The target is Archease from an Anaerolineae bacterium, and the sequence used here may be only one domain of it. Archease proteins are best known as partners of the RNA ligase RtcB.

Target sequence: MTRFYQELEHTADWTVRVWGDSLAALFEHAAEAMFELQGADLDANAPVINAIDCEAPDLEALLIAWLSELLYRSETADVVYTRFSIEITEDAAAQSFQLAASASGHRGRGPLSHVKAVTYYNLAVEQTAAGWEATITFDT

The binder is a 77-residue minibinder, small enough that a handful of side chains decides how it meets its partner.

Starting design: RVRVRFARYRDEDLRRLLAANADHIRSLGPDLPPGAAREFRWETPRGPFTLTIRRSRRHPDFLWVMARPLPERLRRR

This is the structural model for those sequences.
């Protein structure tokens, strides 16, 4: 049983709370939540591997860029992503955060539901005593 | 004075299109408080895009702009 997110509201939009013991773990768990909420099996074989790079001026924008890129690629390449390897670094000189990731999945979305967008609504990436957390709202 | 910064794109023509429209894009979100964002559909010669304009709490001196192609499923008639 996965204990890295909790669905808070399931109506016209989906809102989830996600956490991790590092920024990379938080971003990984956010992606897992996004695909699992669409109906993905996170234990499925994942022979498709794609590299994803993102840059943003803050962690909220980086999270949005990360999840948005996954949604776009999933829709256009007919891929379900279920496993992730992520490195996040801060470039203070460039006033930015950089994400480099490998996303693994399988072709064929089949009957998965769709997320229209990930939104900034009440989004904050916050450091906690145990690591990191965010509350994320998806437009469905 | 609020500046506009664009997300990096490998597509040079897209980067030039965004730069050529920087003043218009700046006018789309003149009163965003720090931490806020607005999303627009932006029709271009390259097709429809979702344009997101955000003002970062961390760097409130600029507007962060992302333009992503609209997936075919979300493109209307």
């Amino acid at each position: 049983m996965t204990r890295f997110y909790q669905e808070l509201e399931h109506t016209a939009d989906w809102t989830v709370r996600v956490w991790g013991d590092s920024l990379a773990a938080l971003f990984e768990h956010a992606a897992e939540a996004m695909f699992e909420l669409q109906g993905a099996d996170l234990d499925a074989n994942a022979p498709v591997i794609n590299a994803i790079d993102c840059e943003a001026p803050d962690l909220e924008a980086l999270l949005i860029a990360w999840l948005s890129e996954l949604l776009y690629r999933s829709e256009t390449a007919d891929v379900v992503y279920t496993r992730f390897s992520i490195e996040i670094t801060e470039d203070a000189a460039a006033q930015s955060f950089q994400l480099a990731a490998s996303a693994s999945g399988h072709r064929g979305r089949g009957p998965l539901s769709h997320v229209k967008a990930v939104t900034y609504y009440n989004l904050a990436v916050e450091q906690t005593a145990a690591g990191w957390e965010a509350t994320i709202t998806f437009d469905t | 004075r609020v500046r506009v910064r664009f997300a990096r794109y490998r597509d040079e023509d897209l980067r030039r299109l965004l730069a050529a429209n920087a003043d218009h894009i700046r006018s789309l979100g003149p009163d965003l408080p720090p931490g806020a964002a607005r999303e627009f559909r932006w029709e271009t010669p390259r097709g429809p895009f979702t344009l997101t304009i955000r003002r970062s709490r961390r760097h409130p001196d600029f507007l962060w702009v992302m333009a992503r192609p609209l997936p075919e499923r979300l493109r209307r008639r």

The starting design laid its strands and several loops against the target, while its helix 1 carried none of the listed contacts. Near the middle, binder W64 and F62 on strand 4 packed around target P57, with W64 also covering target E55 and A56. On strand 3, binder R54 formed salt bridges with target D58 and E60 and lay on target Y120, which binder A37 and T52 also touched. Binder S56 hydrogen-bonded to target D58. In the neighbouring loop, binder R58 paired with target E90, and H59 packed on target P57 and Q95. Further along, binder M66, R68 and P69 followed a target helix past A65, S68 and Y72, and R73 reached target E75 and H114. At the other edge, binder R5 and R8 faced the target around A94 and E55.

Everything below, structures and outcomes alike, was computed from predicted complexes and never measured, so whether any of these designs really binds is unknown. Each step changed the template, meaning the best design so far, and a change was kept only if it improved the prediction.

## Step 1: position 66

The mutation was M to E at position 66, on strand 4. The methionine packed on target A65, a small nonpolar contact.

Predicted affinity increased by a large margin, and E66 became part of the template. The glutamate hydrogen-bonded to target Y120 and packed against it. A likely reason is polarity: a carboxylate can pair with tyrosine's hydroxyl, which methionine cannot do. Binder H59 also gained a hydrogen bond to the backbone of target P57, while W64 lost its contact with target E55.

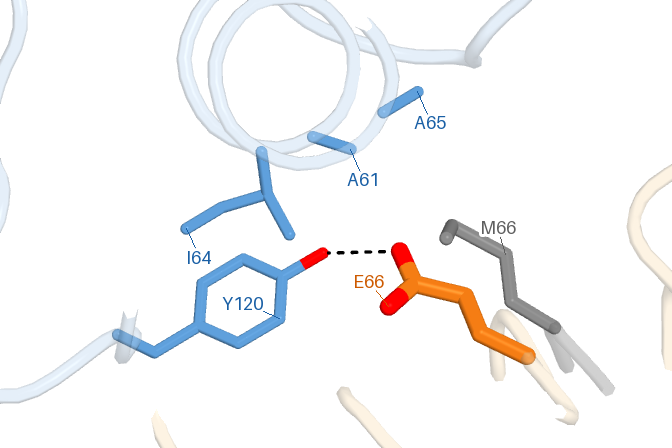
M66E with target A61, I64, A65 and Y120; the old side chain is gray, the new one orange and the target's residues blue. In every panel, a dashed line is a polar contact in that particular model; the text goes by what most predictions agree on, which may be fewer bonds.

## Step 2: positions 24, 54 and 59

Three mutations came together: H to A at position 24, R to Y at position 54 and H to Y at position 59. H24, on helix 1, had no steady contact with the target. R54, on strand 3, held a salt bridge with target D58 and packed on Y120. H59, in a loop, packed on target P57 and Q95 and hydrogen-bonded to Q95 and to the backbone of P57.

The triple mutant was a better predicted binder, and all three changes were carried forward. Y54 now hydrogen-bonded to target D58 and packed on D58, A61 and Y120. Y59 kept its packing on P57 and Q95 but lost both hydrogen bonds. The broader contact of Y54 may have helped, since an aromatic ring with a hydroxyl can serve greasy and polar neighbours at once, but this step alone cannot divide the credit.

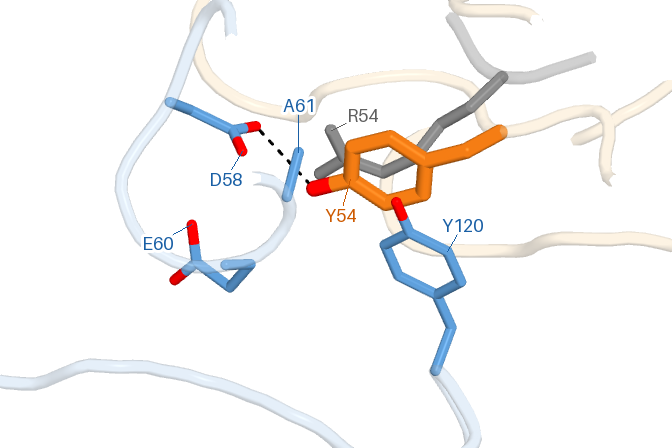
R54Y with target D58, E60, A61 and Y120.

## Step 3: position 58, glutamine

Here R became Q at position 58, in the loop beside Y59. The arginine formed a salt bridge with target E90 and packed on target F97.

Predicted affinity stayed about level, so the template kept R58. The glutamine made only faint contact with target D58, E90 and F97. Losing a charge pair without a visible penalty suggests that this salt bridge contributed little to the prediction.

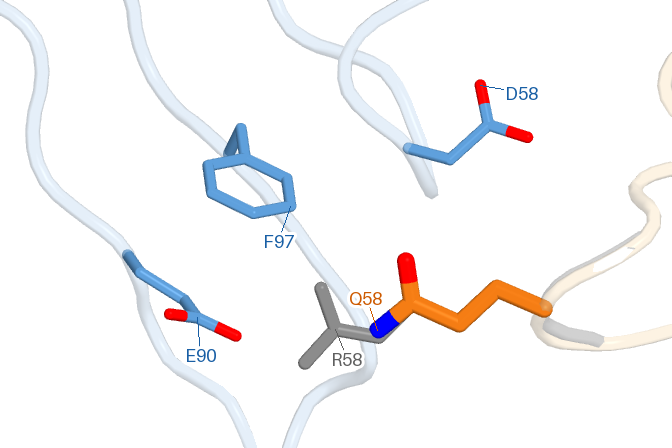
R58Q with target D58, E90 and F97.

## Step 4: position 58, tyrosine

The same arginine, with the same contacts to target E90 and F97, was changed from R to Y at position 58.

Again there was no real change in the prediction, and the template stood. Y58 hydrogen-bonded to target E90 and still packed on F97, so it replaced the arginine's contacts in kind. Elsewhere, binder R5 lost its salt bridge with target E55, and W64 regained contact with that residue. The position seems tolerant of different polar side chains.

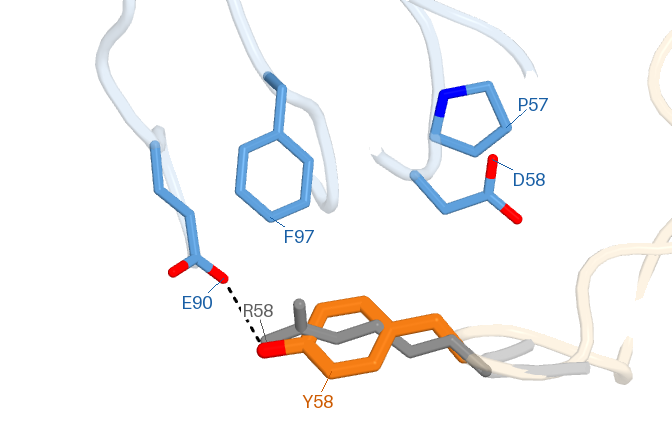
R58Y with target P57, D58, E90 and F97.

## Step 5: positions 28, 40 and 68

This step combined L to M at position 28, F to Y at position 40 and R to K at position 68. L28, on helix 1, and F40, on strand 2, had no steady contact with the target. R68, on strand 4, packed on target S68.

The combination was a poorer predicted binder, and the template was left as it was. K68 still packed on target S68, so the direct contacts at the mutated positions barely explain the drop. Elsewhere, binder R73 lost its packing on target E75, and R57 lost a hydrogen bond to the backbone of target L123. Which mutation was responsible remains open.

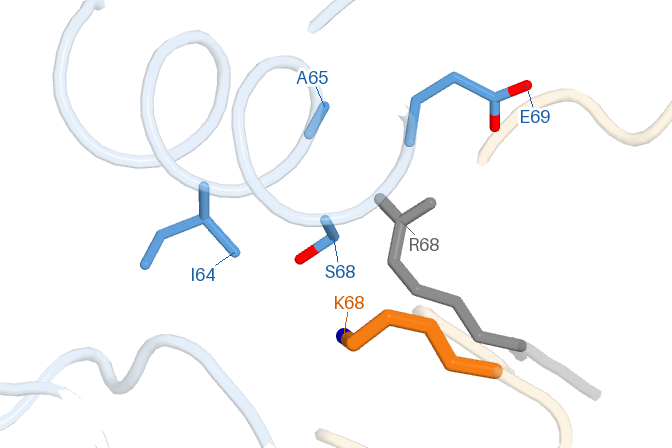
R68K with target I64, A65, S68 and E69.

## Step 6: position 66, asparagine

E became N at position 66. The glutamate's hydrogen bond to target Y120, and its packing there, were at stake.

The mutant was predicted to bind more weakly, and E66 stayed. N66 had no steady contact with the target. Asparagine is polar too, but it is shorter and uncharged, which probably left it unable to replace the glutamate's contact with Y120.

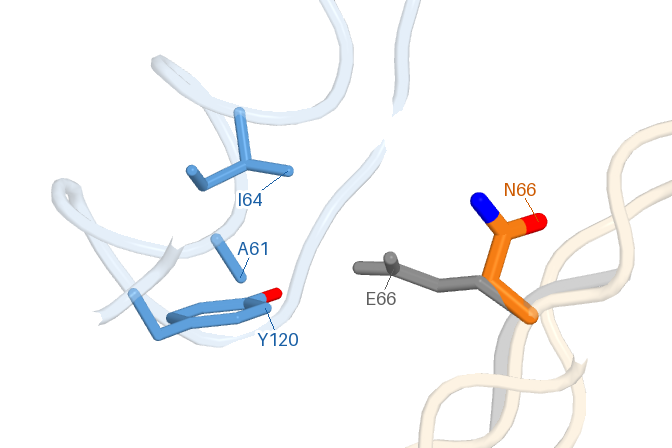
E66N with target A61, I64 and Y120.

## Step 7: positions 5, 28 and 77

The mutations were R to L at position 5, L to M at position 28 and R to F at position 77. R5, on strand 1, formed a salt bridge with target E55 and a hydrogen bond to the backbone of target Q95. L28, on helix 1, and R77, at the chain's end, had no steady contact.

Predicted affinity decreased sharply, and none of the three was kept. L5 made no steady contact, and neither did M28 or F77. Leucine has neither charge nor hydrogen-bonding groups in its side chain, so the loss of R5's polar contacts is a plausible cause, though the other two changes cannot be ruled out.

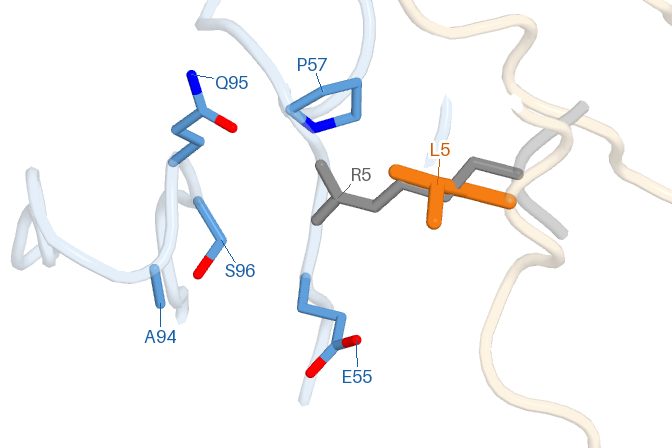
R5L with target E55, P57, A94, Q95 and S96.

## Step 8: position 66, isoleucine

E became I at position 66, once more putting the contact with target Y120 at stake, this time with a greasy side chain.

This was a far poorer predicted binder, and the template kept its glutamate. I66 only grazed Y120. Binder R5, S56 and W64 each picked up a contact, yet these did not make up for the change. Isoleucine cannot form the hydrogen bond, which is the likely reason.

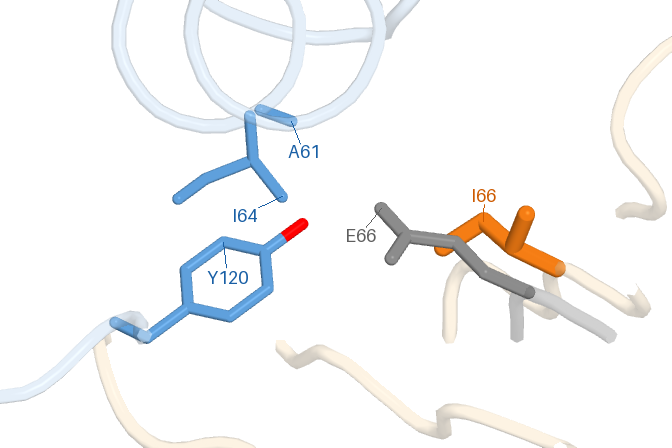
E66I with target A61, I64 and Y120.

## Step 9: positions 37, 68 and 69

Three mutations were made: A to K at position 37, R to Y at position 68 and P to A at position 69. A37, on strand 2, packed on target Y120. On strand 4, R68 packed on target S68 and P69 on target Y72.

The result was predicted to bind much more weakly, so the template did not change. K37 still touched Y120, and Y68 even gained a hydrogen bond to the backbone of target S68 along with packing on Y72. A69, however, scarcely reached Y72, as might be expected of a smaller side chain. The whole binder also shifted on the target, and T52 lost its contact with Y120. The mutations cannot be separated here.

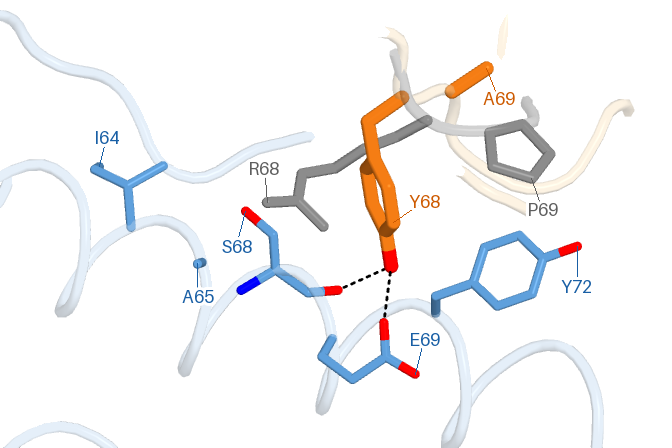
R68Y and P69A with target I64, A65, S68, E69 and Y72.

## Step 10: position 74

L became E at position 74, in the loop near the end of the chain. The leucine packed on target K116.

The prediction hardly moved, and L74 was retained. E74 made only slight contact with K116. Opposite charges might have been expected to help, but no salt bridge appeared in the model, which fits the flat outcome.

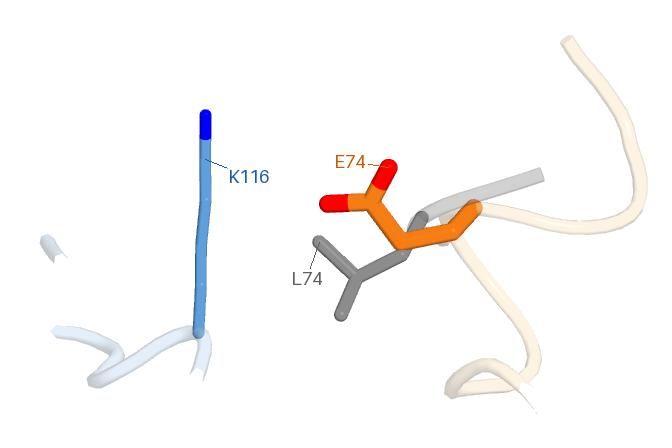
L74E with target K116.

## Step 11: positions 5, 37 and 77

The mutations were R to V at position 5, A to K at position 37 and R to Y at position 77. R5 held target E55 and the backbone of Q95, A37 packed on target Y120, and R77 had no steady contact.

Predicted affinity fell heavily, and the template stood. The model gave no reliable placement for the mutated residues, so their new contacts cannot be read. Valine, like leucine, cannot make the arginine's polar contacts, which may have contributed, but the three changes came together.

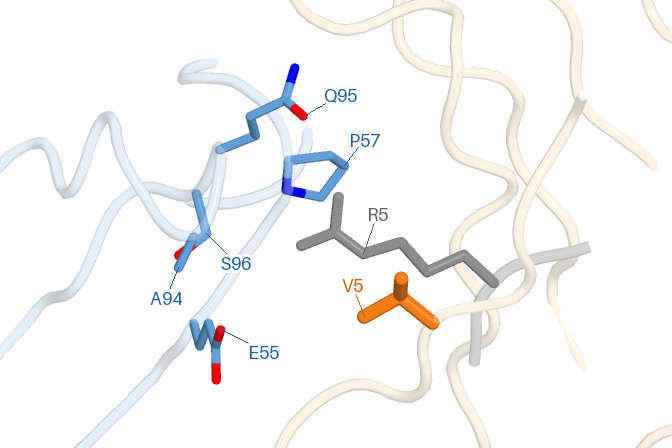
R5V with target E55, P57, A94, Q95 and S96.

## Step 12: position 54, arginine

Y went back to R at position 54, this time with everything else in the template left alone. The tyrosine hydrogen-bonded to target D58 and packed on D58, A61 and Y120.

The reversal made a far poorer predicted binder, and Y54 stayed. R54 formed salt bridges with target D58 and E60 and still packed on Y120, but contact with A61 was gone. Two charge pairs apparently did not compensate for the tyrosine's aromatic packing. This also indicates that Y54 mattered to the gain in step 2.

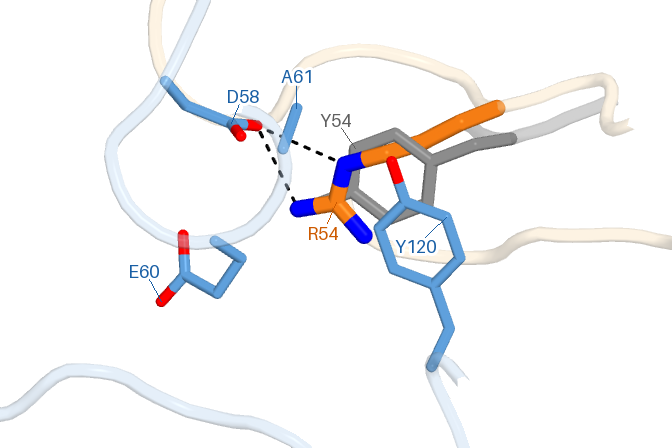
Y54R with target D58, E60, A61 and Y120.

## Step 13: positions 42, 58 and 59

W to F at position 42, R to V at position 58 and Y to L at position 59 were tried together. W42, on strand 2, had no steady contact. R58 paired with target E90 and packed on F97, and Y59 packed on target P57 and Q95.

The trio was a poorer predicted binder, and the template was unchanged. L59 kept the contacts with P57 and Q95, while V58 lost E90 and F97 and packed on target D58 instead. A nonpolar valine beside an acidic residue is a poor match, but no single mutation can be blamed.

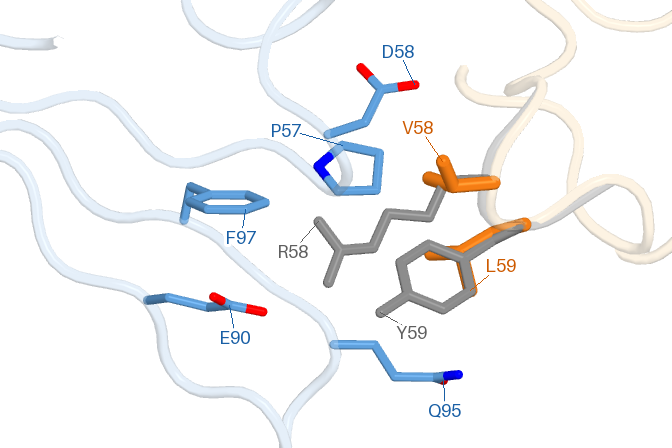
R58V and Y59L with target P57, D58, E90, Q95 and F97.

## Step 14: position 56

S became K at position 56, in the loop after strand 3. The serine hydrogen-bonded to target D58.

Predicted affinity dropped by a large margin, and S56 was kept. The model did not settle on a trustworthy position for the lysine, so its contacts cannot explain the result. Its positive charge should suit D58, so size is the likelier problem: lysine is much bulkier than serine.

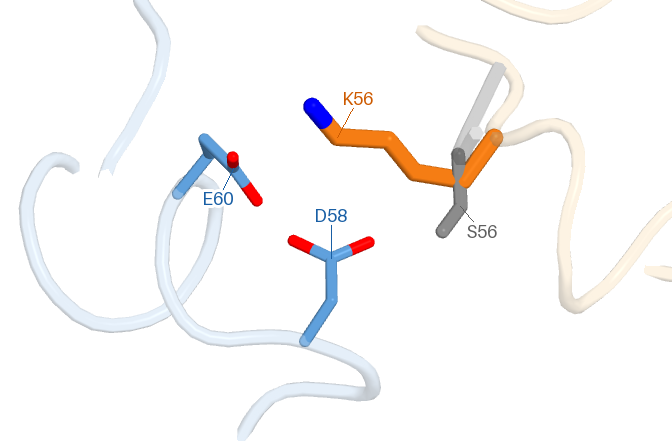
S56K with target D58 and E60.

## Step 15: position 7

A became P at position 7, in the loop after strand 1. The alanine had no steady contact with the target.

The mutant was predicted to bind more tightly, and P7 joined the template. The proline only brushed target E55, and binder R5 lost its salt bridge with that same residue, so the contacts do not account for the gain. Proline restricts the backbone and may have steadied the loop, but that is a guess.

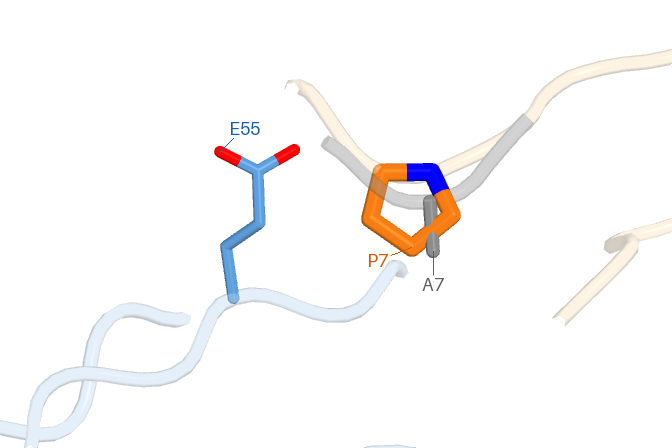
A7P with target E55.

## Step 16: position 54, leucine

Y became L at position 54, where the tyrosine hydrogen-bonded to target D58 and packed on D58, A61 and Y120.

It was a poorer predicted binder, and the tyrosine remained. L54 still packed on A61 and Y120 but lost D58, and binder E66 lost its contacts with Y120 as well. Greasy packing alone seems not to be enough here; the hydroxyl probably matters too.

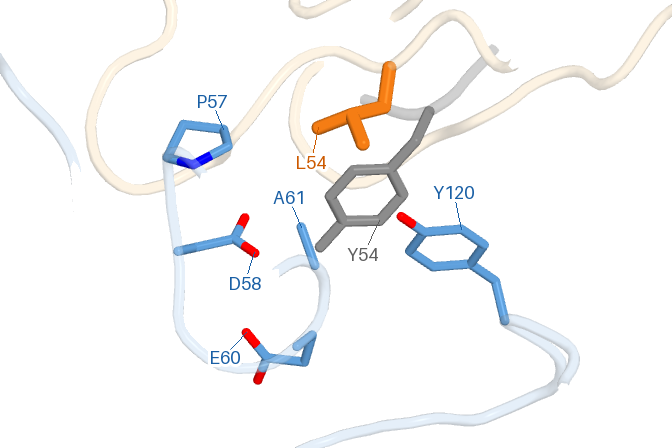
Y54L with target P57, D58, E60, A61 and Y120.

## The best design

The best design was therefore the one from step 15, which carries M66E, H24A, R54Y, H59Y and A7P. It is predicted to bind far more tightly than the starting design.

Final design: RVRVRFPRYRDEDLRRLLAANADAIRSLGPDLPPGAAREFRWETPRGPFTLTIYRSRRYPDFLWVEARPLPERLRRR

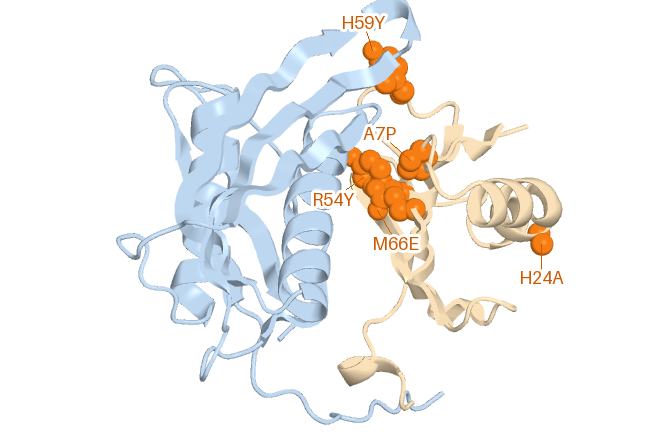
The whole final complex, with the target pale blue, the binder pale orange and the side chains that differ from the start shown as orange spheres.

## What this target wants from a binder

The predictions favor a binder built around target D58 and Y120. Position 54 needs a side chain that is both aromatic and polar: tyrosine outdid arginine, which kept the charge pairing, and leucine, which kept the packing. Position 66 favors glutamate, whose hydrogen bond to Y120 was not replaced by asparagine or isoleucine, and which far outdid the original methionine. Position 56 favors a small polar residue such as serine near D58, and the large drop with lysine argues against bulk there.

Position 5 probably wants arginine for its hydrogen bond to the target's backbone, since both greasy replacements came with large predicted losses, though always alongside other mutations. Its salt bridge with target E55 looks less important, because the best design lacks it. Around target P57, binder F62, W64 and Y59 supply the packing; the first two were never varied, so their value is only presumed. Binder P69 on target Y72 and R68 beside S68 and E69 are also best left alone, with the doubt that their mutations were tested only in groups.

Position 58 is forgiving, accepting arginine, glutamine or tyrosine, and position 74 accepts leucine or glutamate. Proline at position 7 is favored for reasons the contacts do not show. Above all, the predictions advise against trading a well-fitted side chain near D58 and Y120 for one that offers only charge or only grease.